Antibody Fv designs against YdcR

The starting design was an antibody Fv modelled with both chains against the putative HTH-type transcriptional regulator YdcR from Variovorax sp. PBL-H6, possibly a single domain of it. Every structure and binding outcome here was computed rather than measured.

Target: MPLGSAFPSPLPRATLAGYKAAAMDAVRECFSRATRASSPEGGYFLWLQLPRSVDALALHRLALACNITLAPGQIFSTDRCFTHCVRINFGDGADPRFASALRTVGELVTQLSTN

Starting design: VH: DVQLQESGPSLVKPSQTLSLTCSVTGDSVSLYQWSWIRKFPGNRLEYMGFVDRSGNSDYNPSLKSRISITRDTSKNQYYLDLNSVTTEDTATYYCANGNFSYWGQGTLVTVSA VL: DIVLTQSPATLSVTPGNSVSLSCRASQSVDDDLHWYQQKSHESPRLLIKYASVLVSGIPSRFSGSGSGTDFTLSINSVETEDFGMYFCQQDNSILVTFGGGTKLEIK

Structure prediction before any mutation:
């Protein structure tokens, strides 16, 4: 599941709002409540700030073993500013595996947080 | 499919500890975040705090010194303890999931001498 | 704390007419604003999530709009089962807050 895709699909505003809602629901249910999410209005992406104990590259490597591709924050900065962040593309929210992929990532975050 | 049910005393004396239980059916309490909310006379709702999937809790700062929210995954339950109650703590107490799409039925707790 | 101010406090309406309920936030909450209905002796019921997304099973006469600080819940052609309390809630911050509510009552 390519949660880290950089290329948004063109979608009606109402459909995109529904996909964003589903992504936020999964984050609120499956990620630590310390996780902060942000998105530009009308955008296709969520930015998740993970707990400080979670390295986004380590999370990405574990997610790849589950066939989930992330966009770890390290790829967006040369100065280590986003090492505990991931970007999620919710433009593919129609894929029936989208919510389960986010649930799996939330479980991996929990595993990394408790080590 | 998830159902929440509050249980505990309906009457508590001032200075005592209010202890409530939320029983969860339909899914494991360990998979999600869980919250307590209360509604005062006069319809004001107050978020009290949560316990997360790691078992860590965080609380409304107004209650931080006297509140505890915990869980027991073997019983599929989570709990509210509110210490040193006063008549100002008289309210209907609700348990709810992390996105507030499921609520218990609520339990009225009266604090009086 | 993010304060949510709902107006009016009470709204009297004849069934069949349309109404709008207001929620104003003390600072931007983006679209992290949700609407609930609560009837007497019942638990809150989620109607609208993320400002404008209608919850499955909620009648289409309910709709939500707004972003940032100003939000509106609209009910087209109010039905008798719609009378009760309506609350807005934000979770843009870790500390969740609720509005003071609007009572919708029969005129």

Numbering is sequential along each chain. The light chain lay along a target helix, with its Asp31, Lys49 and Asp91 forming salt bridges to target Lys20, Asp25 and Arg28. The heavy chain covered the helix's end and the following loop, through target Arg33. Each design was made from the best so far, called the template, and compared with it.

With heavy-chain F50R and N97V and light-chain Y50P, the first design was predicted to bind less readily. In the template, heavy-chain Phe50 rested against target Arg33 and Asn97 grazed Glu29, while light-chain Tyr50 covered Ala21 and Met24 and hydrogen-bonded to Asp25. The variant had no reliable pose; charge repulsion and the loss of both rings were possible causes.

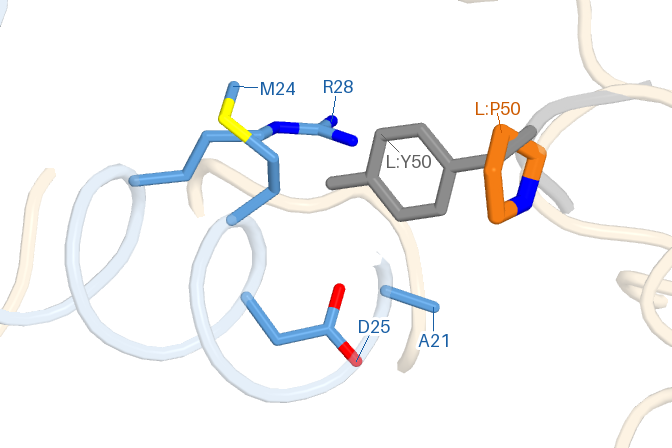
Light-chain Y50P, overlaid on the earlier pose near target Ala21, Met24 and Asp25, with the old side chain gray, the new orange and target residues blue. Here and below, any dashes link polar atoms that lie close in one sampled model; the discussion ignores those that don't recur across predictions.

Given heavy-chain Y32W and light-chain D91E, the variant was expected to fall short of the template. Tyr32, in CDR-H1, had contacted target Glu29 and hydrogen-bonded to Arg103, and Asp91, in CDR-L3, had paired with Arg28. Tryptophan lacks the hydroxyl and glutamate holds its charge farther out, but the new pose was too uncertain to implicate either.

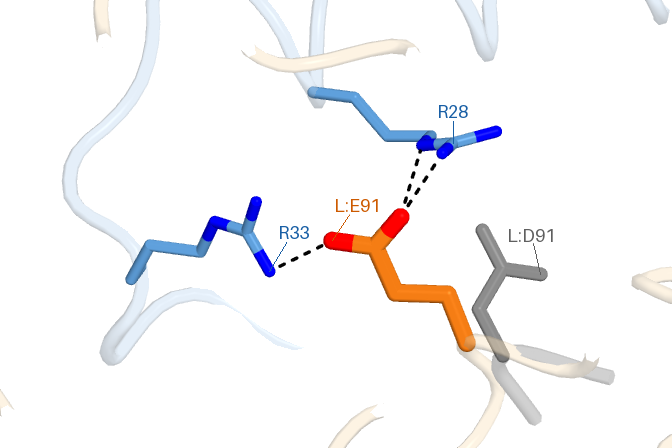
Light-chain D91E beside target Arg28 and Arg33.

For light-chain N92H alone, predicted binding was weaker than the template's. Asn92, in CDR-L3, had no consistent target contact and the variant could not be placed confidently, so the contacts offered no explanation.

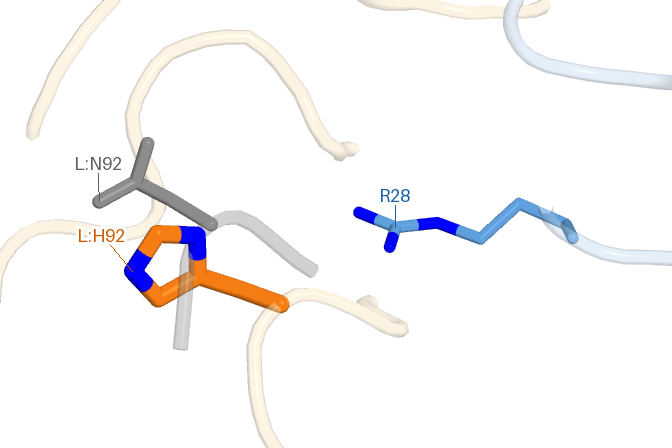
Light-chain N92H near target Arg28.

Carrying heavy-chain R53S and light-chain Y50V, the Fv was modelled as binding less readily. Arg53, in CDR-H2, had hydrogen-bonded to the backbone of target Cys30 and touched Glu107. No dependable pose emerged; serine may have lacked that reach, or valine the tyrosine's coverage of the helix.

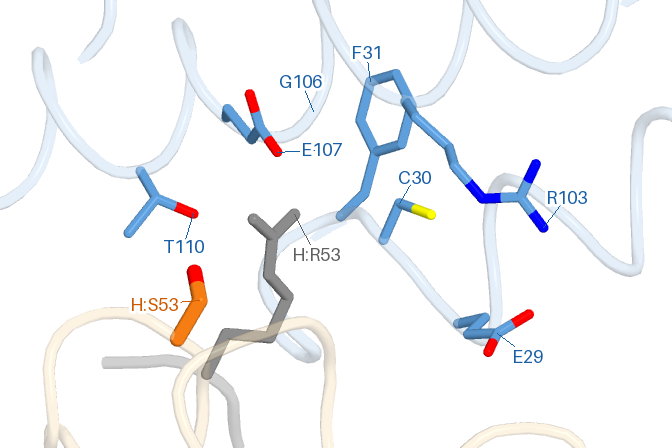
Heavy-chain R53S near target Cys30 and Glu107.

With light-chain V53R, the design was expected to trail the template. Val53, in CDR-L2, had sat against target Ala17 and Ala21. The variant's placement was uncertain, but a long, charged side chain plausibly suited this small nonpolar patch poorly.

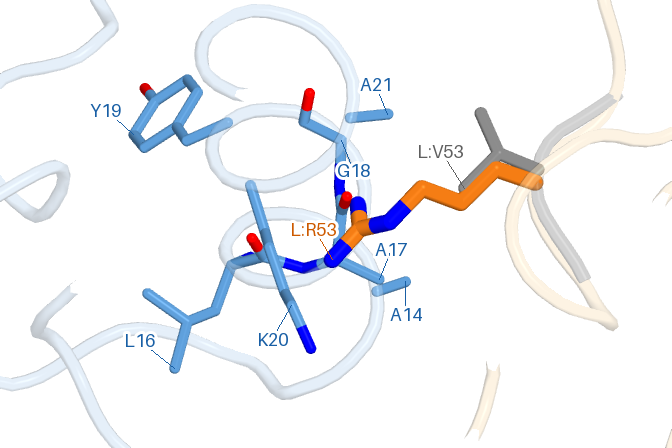
Light-chain V53R, overlaid on the earlier pose near target Ala17 and Ala21.

The heavy-chain Q33D variant had stronger predicted binding and became the template. Gln33, in CDR-H1, had hydrogen-bonded to the backbone of target Arg28 and Phe31. Asp33 instead lay against Ser32 and bonded to the Arg33 backbone. The pose shifted: heavy-chain Asp52 gained a hydrogen bond to target Ser32 and heavy-chain Arg53 one to the Glu29 backbone, while some contacts with Ala17, Glu29 and Glu107 lapsed. The shorter, acidic side chain apparently fitted the loop better.

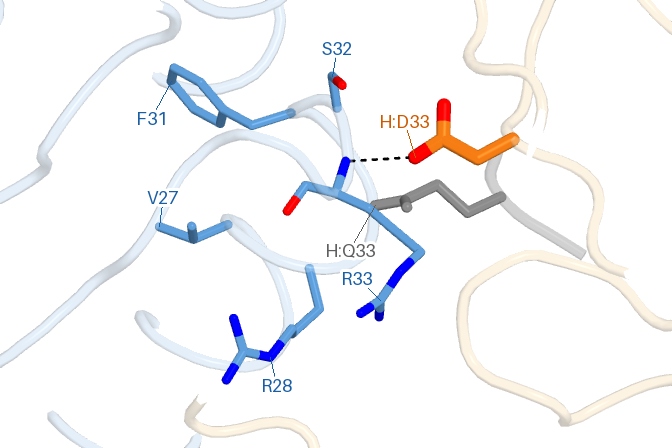
Heavy-chain Q33D beside target Arg28, Phe31, Ser32 and Arg33.

After heavy-chain F50L, the Fv was predicted to bind far less readily. Phe50, in CDR-H2, had lain against target Arg33, and the leucine variant found no convincing pose. An aromatic face can support an arginine in a way leucine cannot, which probably mattered here.

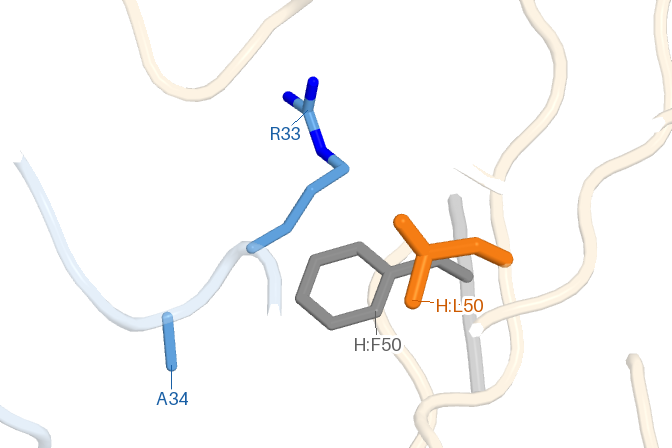
Heavy-chain F50L near target Arg33 and Ala34.

Given heavy-chain S54I and N56R, the design was expected to fall far below the template. In CDR-H2, Ser54 had hydrogen-bonded to the backbone of target Thr110, and Asn56 to the Ser113 backbone and Asn115. Without a trustworthy new pose, the two mutations' effects could not be separated.

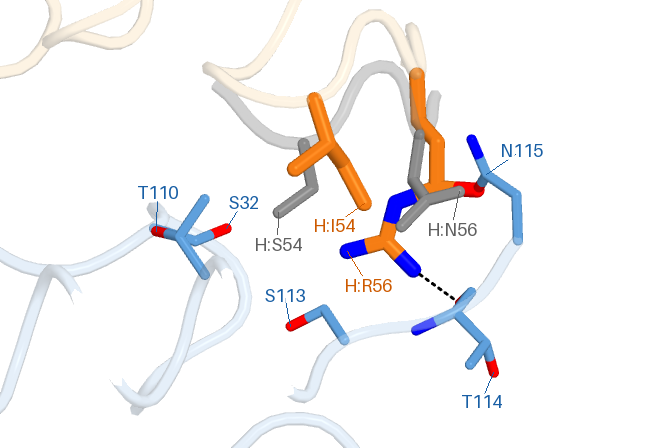
Heavy-chain S54I and N56R near target Thr110, Ser113 and Asn115.

For heavy-chain S54I with light-chain D91P and N92H, computed binding was stronger, and all three entered the template. Ile54 traded serine's hydrogen bond for packing against target Thr110, Ser113 and Thr114. Pro91 gave up the salt bridge to target Arg28 but lay against it and bonded to it through the backbone, while His92 only brushed Arg28 and Arg36. Light-chain Asp30 gained a salt bridge to target Lys20, and light-chain Tyr50 a hydrogen bond to Arg28. Proline may have stiffened CDR-L3 usefully, though no mutation could take sole credit. Both S54I and N92H had appeared in weaker designs, so context evidently mattered.

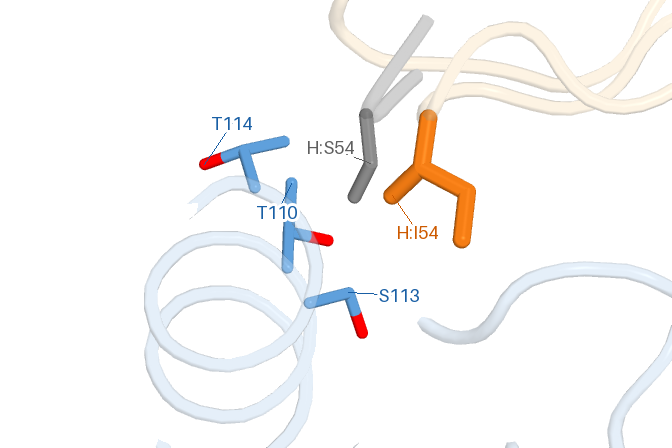
Heavy-chain S54I against target Thr110, Ser113 and Thr114.

With heavy-chain N99Q and light-chain D31W and I94A, the Fv was predicted to bind about as before, and the template stayed. Gln99, in CDR-H3, kept asparagine's contact with target Arg28 and also reached Glu29 and the Asp25 backbone. Trp31, in CDR-L1, exchanged a salt bridge to target Lys20 for packing on Lys20, Ala21 and Met24, and Ala94 kept its backbone bond to Arg33. The recently gained bonds of light-chain Asp30 and Tyr50 disappeared, perhaps cancelling any benefit.

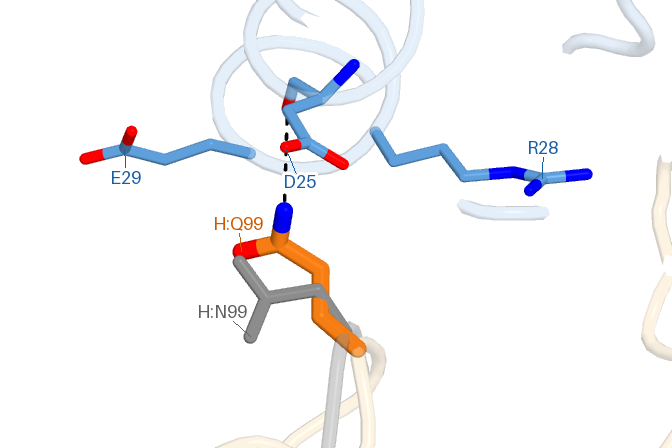
Heavy-chain N99Q beside target Asp25, Arg28 and Glu29.

Given heavy-chain G98Q and light-chain D31N, the variant was expected to surpass the template, and it took over that role. Gly98, in CDR-H3, had made no lasting contact, and Gln98 only skimmed target Arg28 and Glu29. Asn31 gave up the salt bridge to target Lys20, barely reaching it or Met24, and light-chain Pro91 lost its backbone bond to Arg28. These contacts did not explain the gain.

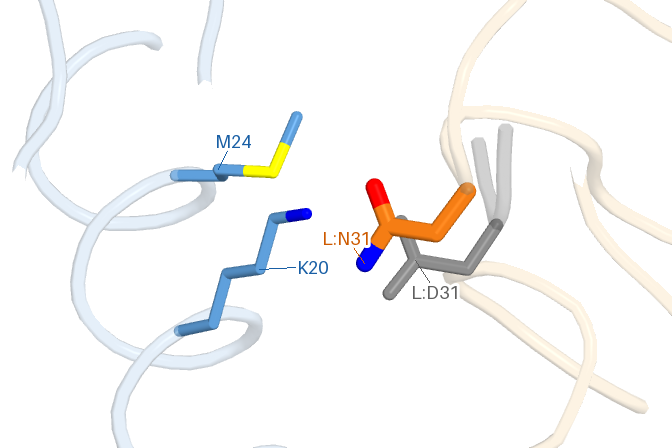
Light-chain D31N near target Lys20 and Met24.

The design with heavy-chain F50G and R53K had far weaker predicted binding. Gly50 lost phenylalanine's contact with target Arg33. Arg53 had hydrogen-bonded to the backbone of target Glu29, Cys30 and Phe31, whereas Lys53 reached only Glu29, suggesting that charge alone could not replace the branched guanidinium group. Neighbouring residues met target Arg33, but heavy-chain Asp33 and Asp52 lost their hydrogen bonds to the loop.

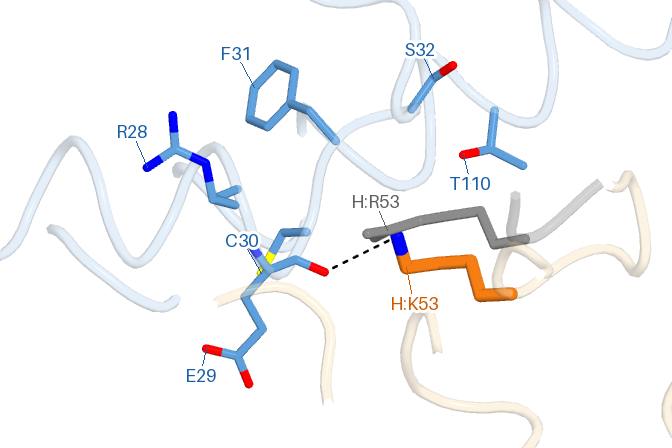
Heavy-chain R53K beside target Glu29, Cys30 and Phe31.

Bearing heavy-chain R53F alone, the Fv was modelled as binding much less readily. No credible pose was found. A phenyl ring cannot donate hydrogen bonds, so the backbone carbonyls at the end of the target helix presumably lost their partner.

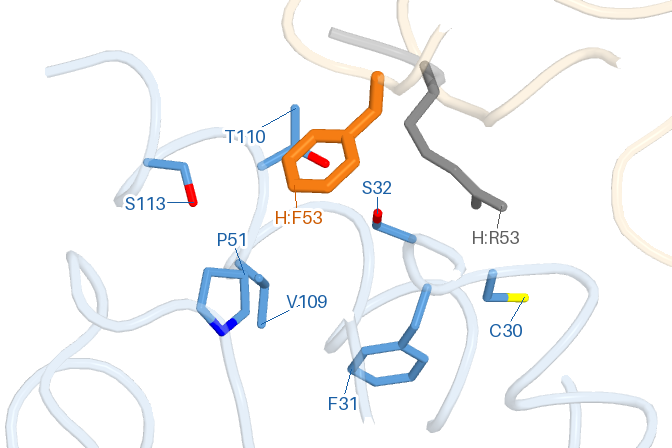
Heavy-chain R53F near target Cys30, Phe31 and Ser32.

With heavy-chain D33Q and I54S and light-chain H92K, the design was expected to rank far behind the template. The pose shifted, and Gln33 bonded to target Arg28 and Glu29 instead of the Arg33 backbone. Ser54 scarcely met target Thr110, where isoleucine had packed, and Lys92 lost histidine's backbone bond to Arg36. Heavy-chain Asp52 let go of target Ser32, and a new salt bridge from heavy-chain Arg53 to target Glu107 apparently did not compensate.

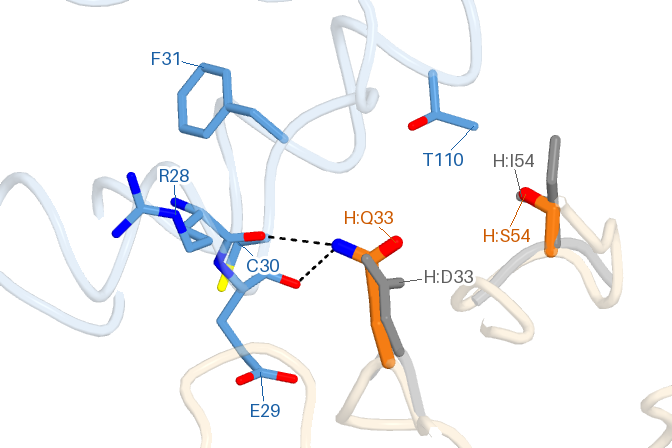
Heavy-chain D33Q and I54S near target Arg28, Glu29 and Thr110, with the old binder overlaid on the new pose.

For light-chain D30V, P91E and I94Y, computed binding was far weaker. Val30 lost the salt bridge to target Lys20 and touched Glu41 instead. Glu91 formed salt bridges with target Arg28 and Arg33, and Tyr94 lay against Arg36, but the backbone bonds these positions had made to Arg33 and Arg36 were gone. Light-chain Asp32 also lost its pairing with target Arg28. Added charge complementarity seemingly could not offset these losses.

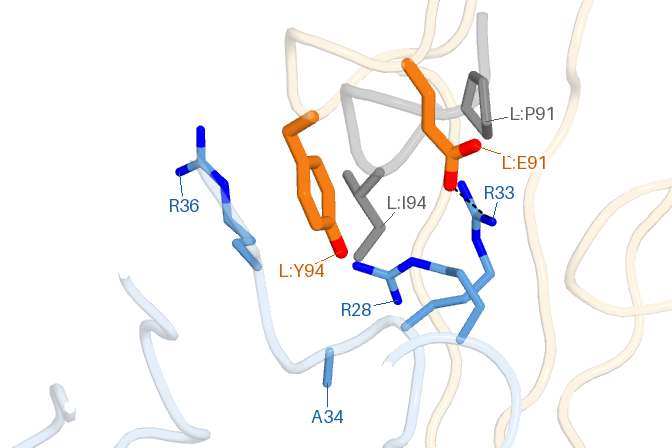
Light-chain P91E and I94Y beside target Arg28, Arg33 and Arg36.

After light-chain Y50W and S93L, the Fv was predicted to bind far less readily. Trp50 still covered the helix and bonded to target Asp25, but lacked tyrosine's hydrogen bonds to Arg28 and the Asp25 backbone. Leu93 lost serine's backbone bonds to target Arg33 and Arg36, and light-chain Pro91 and His92 also released Arg36. The larger side chains may have dislodged CDR-L3.

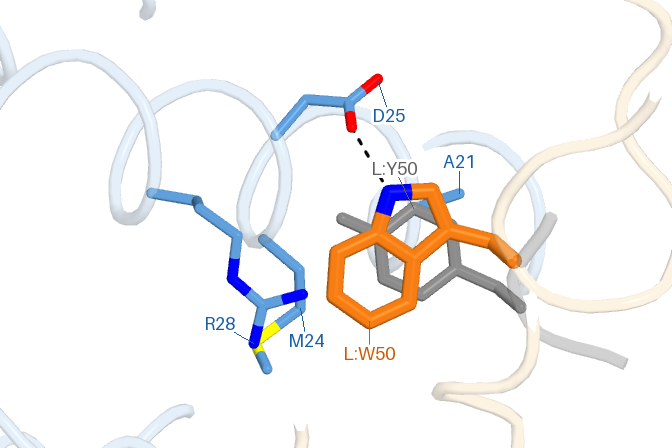
Light-chain Y50W against target Ala21, Met24, Asp25 and Arg28.

Given heavy-chain D52L and light-chain H92N, the variant was expected to fall well short of the template. Asp52 had hydrogen-bonded to target Ser32, and the His92 backbone to Arg36. Leucine's side chain cannot accept such a bond, a plausible cause, although the unresolved pose left either mutation suspect.

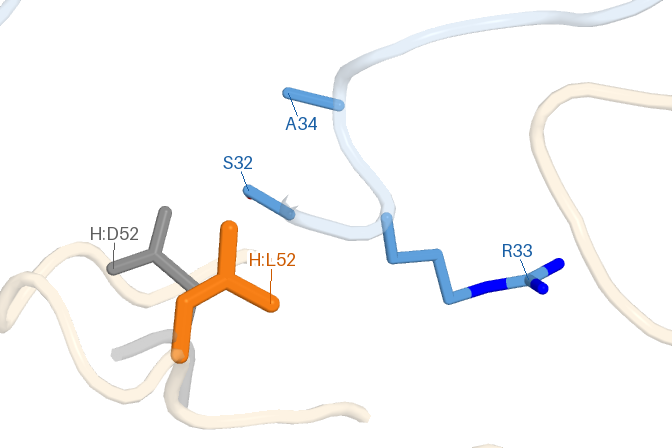
Heavy-chain D52L, overlaid on the earlier pose near target Ser32 and Arg33.

The design with heavy-chain D33E and light-chain D32N and Y50L had much weaker predicted binding and no reliable pose. Glutamate lengthened the side chain beside target Ser32, asparagine removed the charge paired with Arg28, and leucine lacked the ring and hydroxyl that had engaged the helix. Any of these could have contributed.

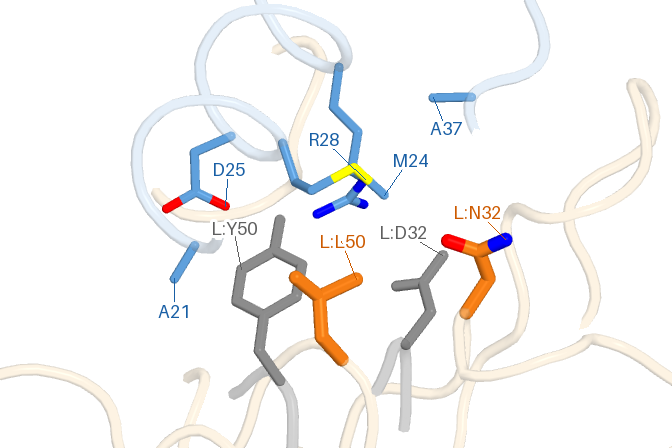
Light-chain Y50L and D32N near target Met24, Asp25 and Arg28.

The best design overall carried heavy-chain Q33D, S54I and G98Q and light-chain D31N, D91P and N92H. It was predicted to bind far better than the starting design, with moderate confidence in its interface.

Final design: VH: DVQLQESGPSLVKPSQTLSLTCSVTGDSVSLYDWSWIRKFPGNRLEYMGFVDRIGNSDYNPSLKSRISITRDTSKNQYYLDLNSVTTEDTATYYCANQNFSYWGQGTLVTVSA VL: DIVLTQSPATLSVTPGNSVSLSCRASQSVDNDLHWYQQKSHESPRLLIKYASVLVSGIPSRFSGSGSGTDFTLSINSVETEDFGMYFCQQPHSILVTFGGGTKLEIK

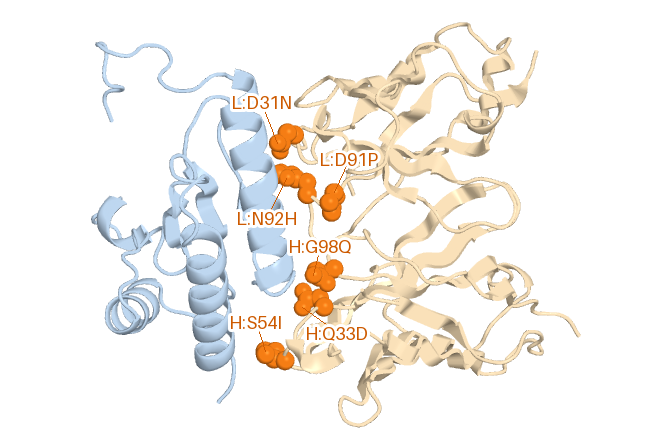
The final complex, with the target pale blue, the binder pale orange and side chains that differ from the start as orange spheres.

The predictions favored a binder that held the target's helix and following loop together. On the heavy chain, single mutations supported a short acid at position 33 beside target Ser32 and Arg33, an aromatic ring at 50 against Arg33, and arginine at 53 for the backbone of Glu29 to Phe31. Evidence from combined mutations also pointed to heavy-chain Asp52 for target Ser32 and heavy-chain Ile54 for Thr110 and Thr114.

On the light chain, the favored arrangement set Asp30, Asp32 and Lys49 opposite target Lys20, Arg28 and Asp25, with Tyr50 supplying both a ring and a hydroxyl to the helix. Pro91 through Ile94 presented their backbone to target Arg33 and Arg36, while light-chain position 31 did not need a charge. The predictions discouraged replacing heavy-chain Phe50 or Arg53 or light-chain Tyr50, adding bulk at light-chain 93 and 94, and trading backbone hydrogen bonds for extra salt bridges.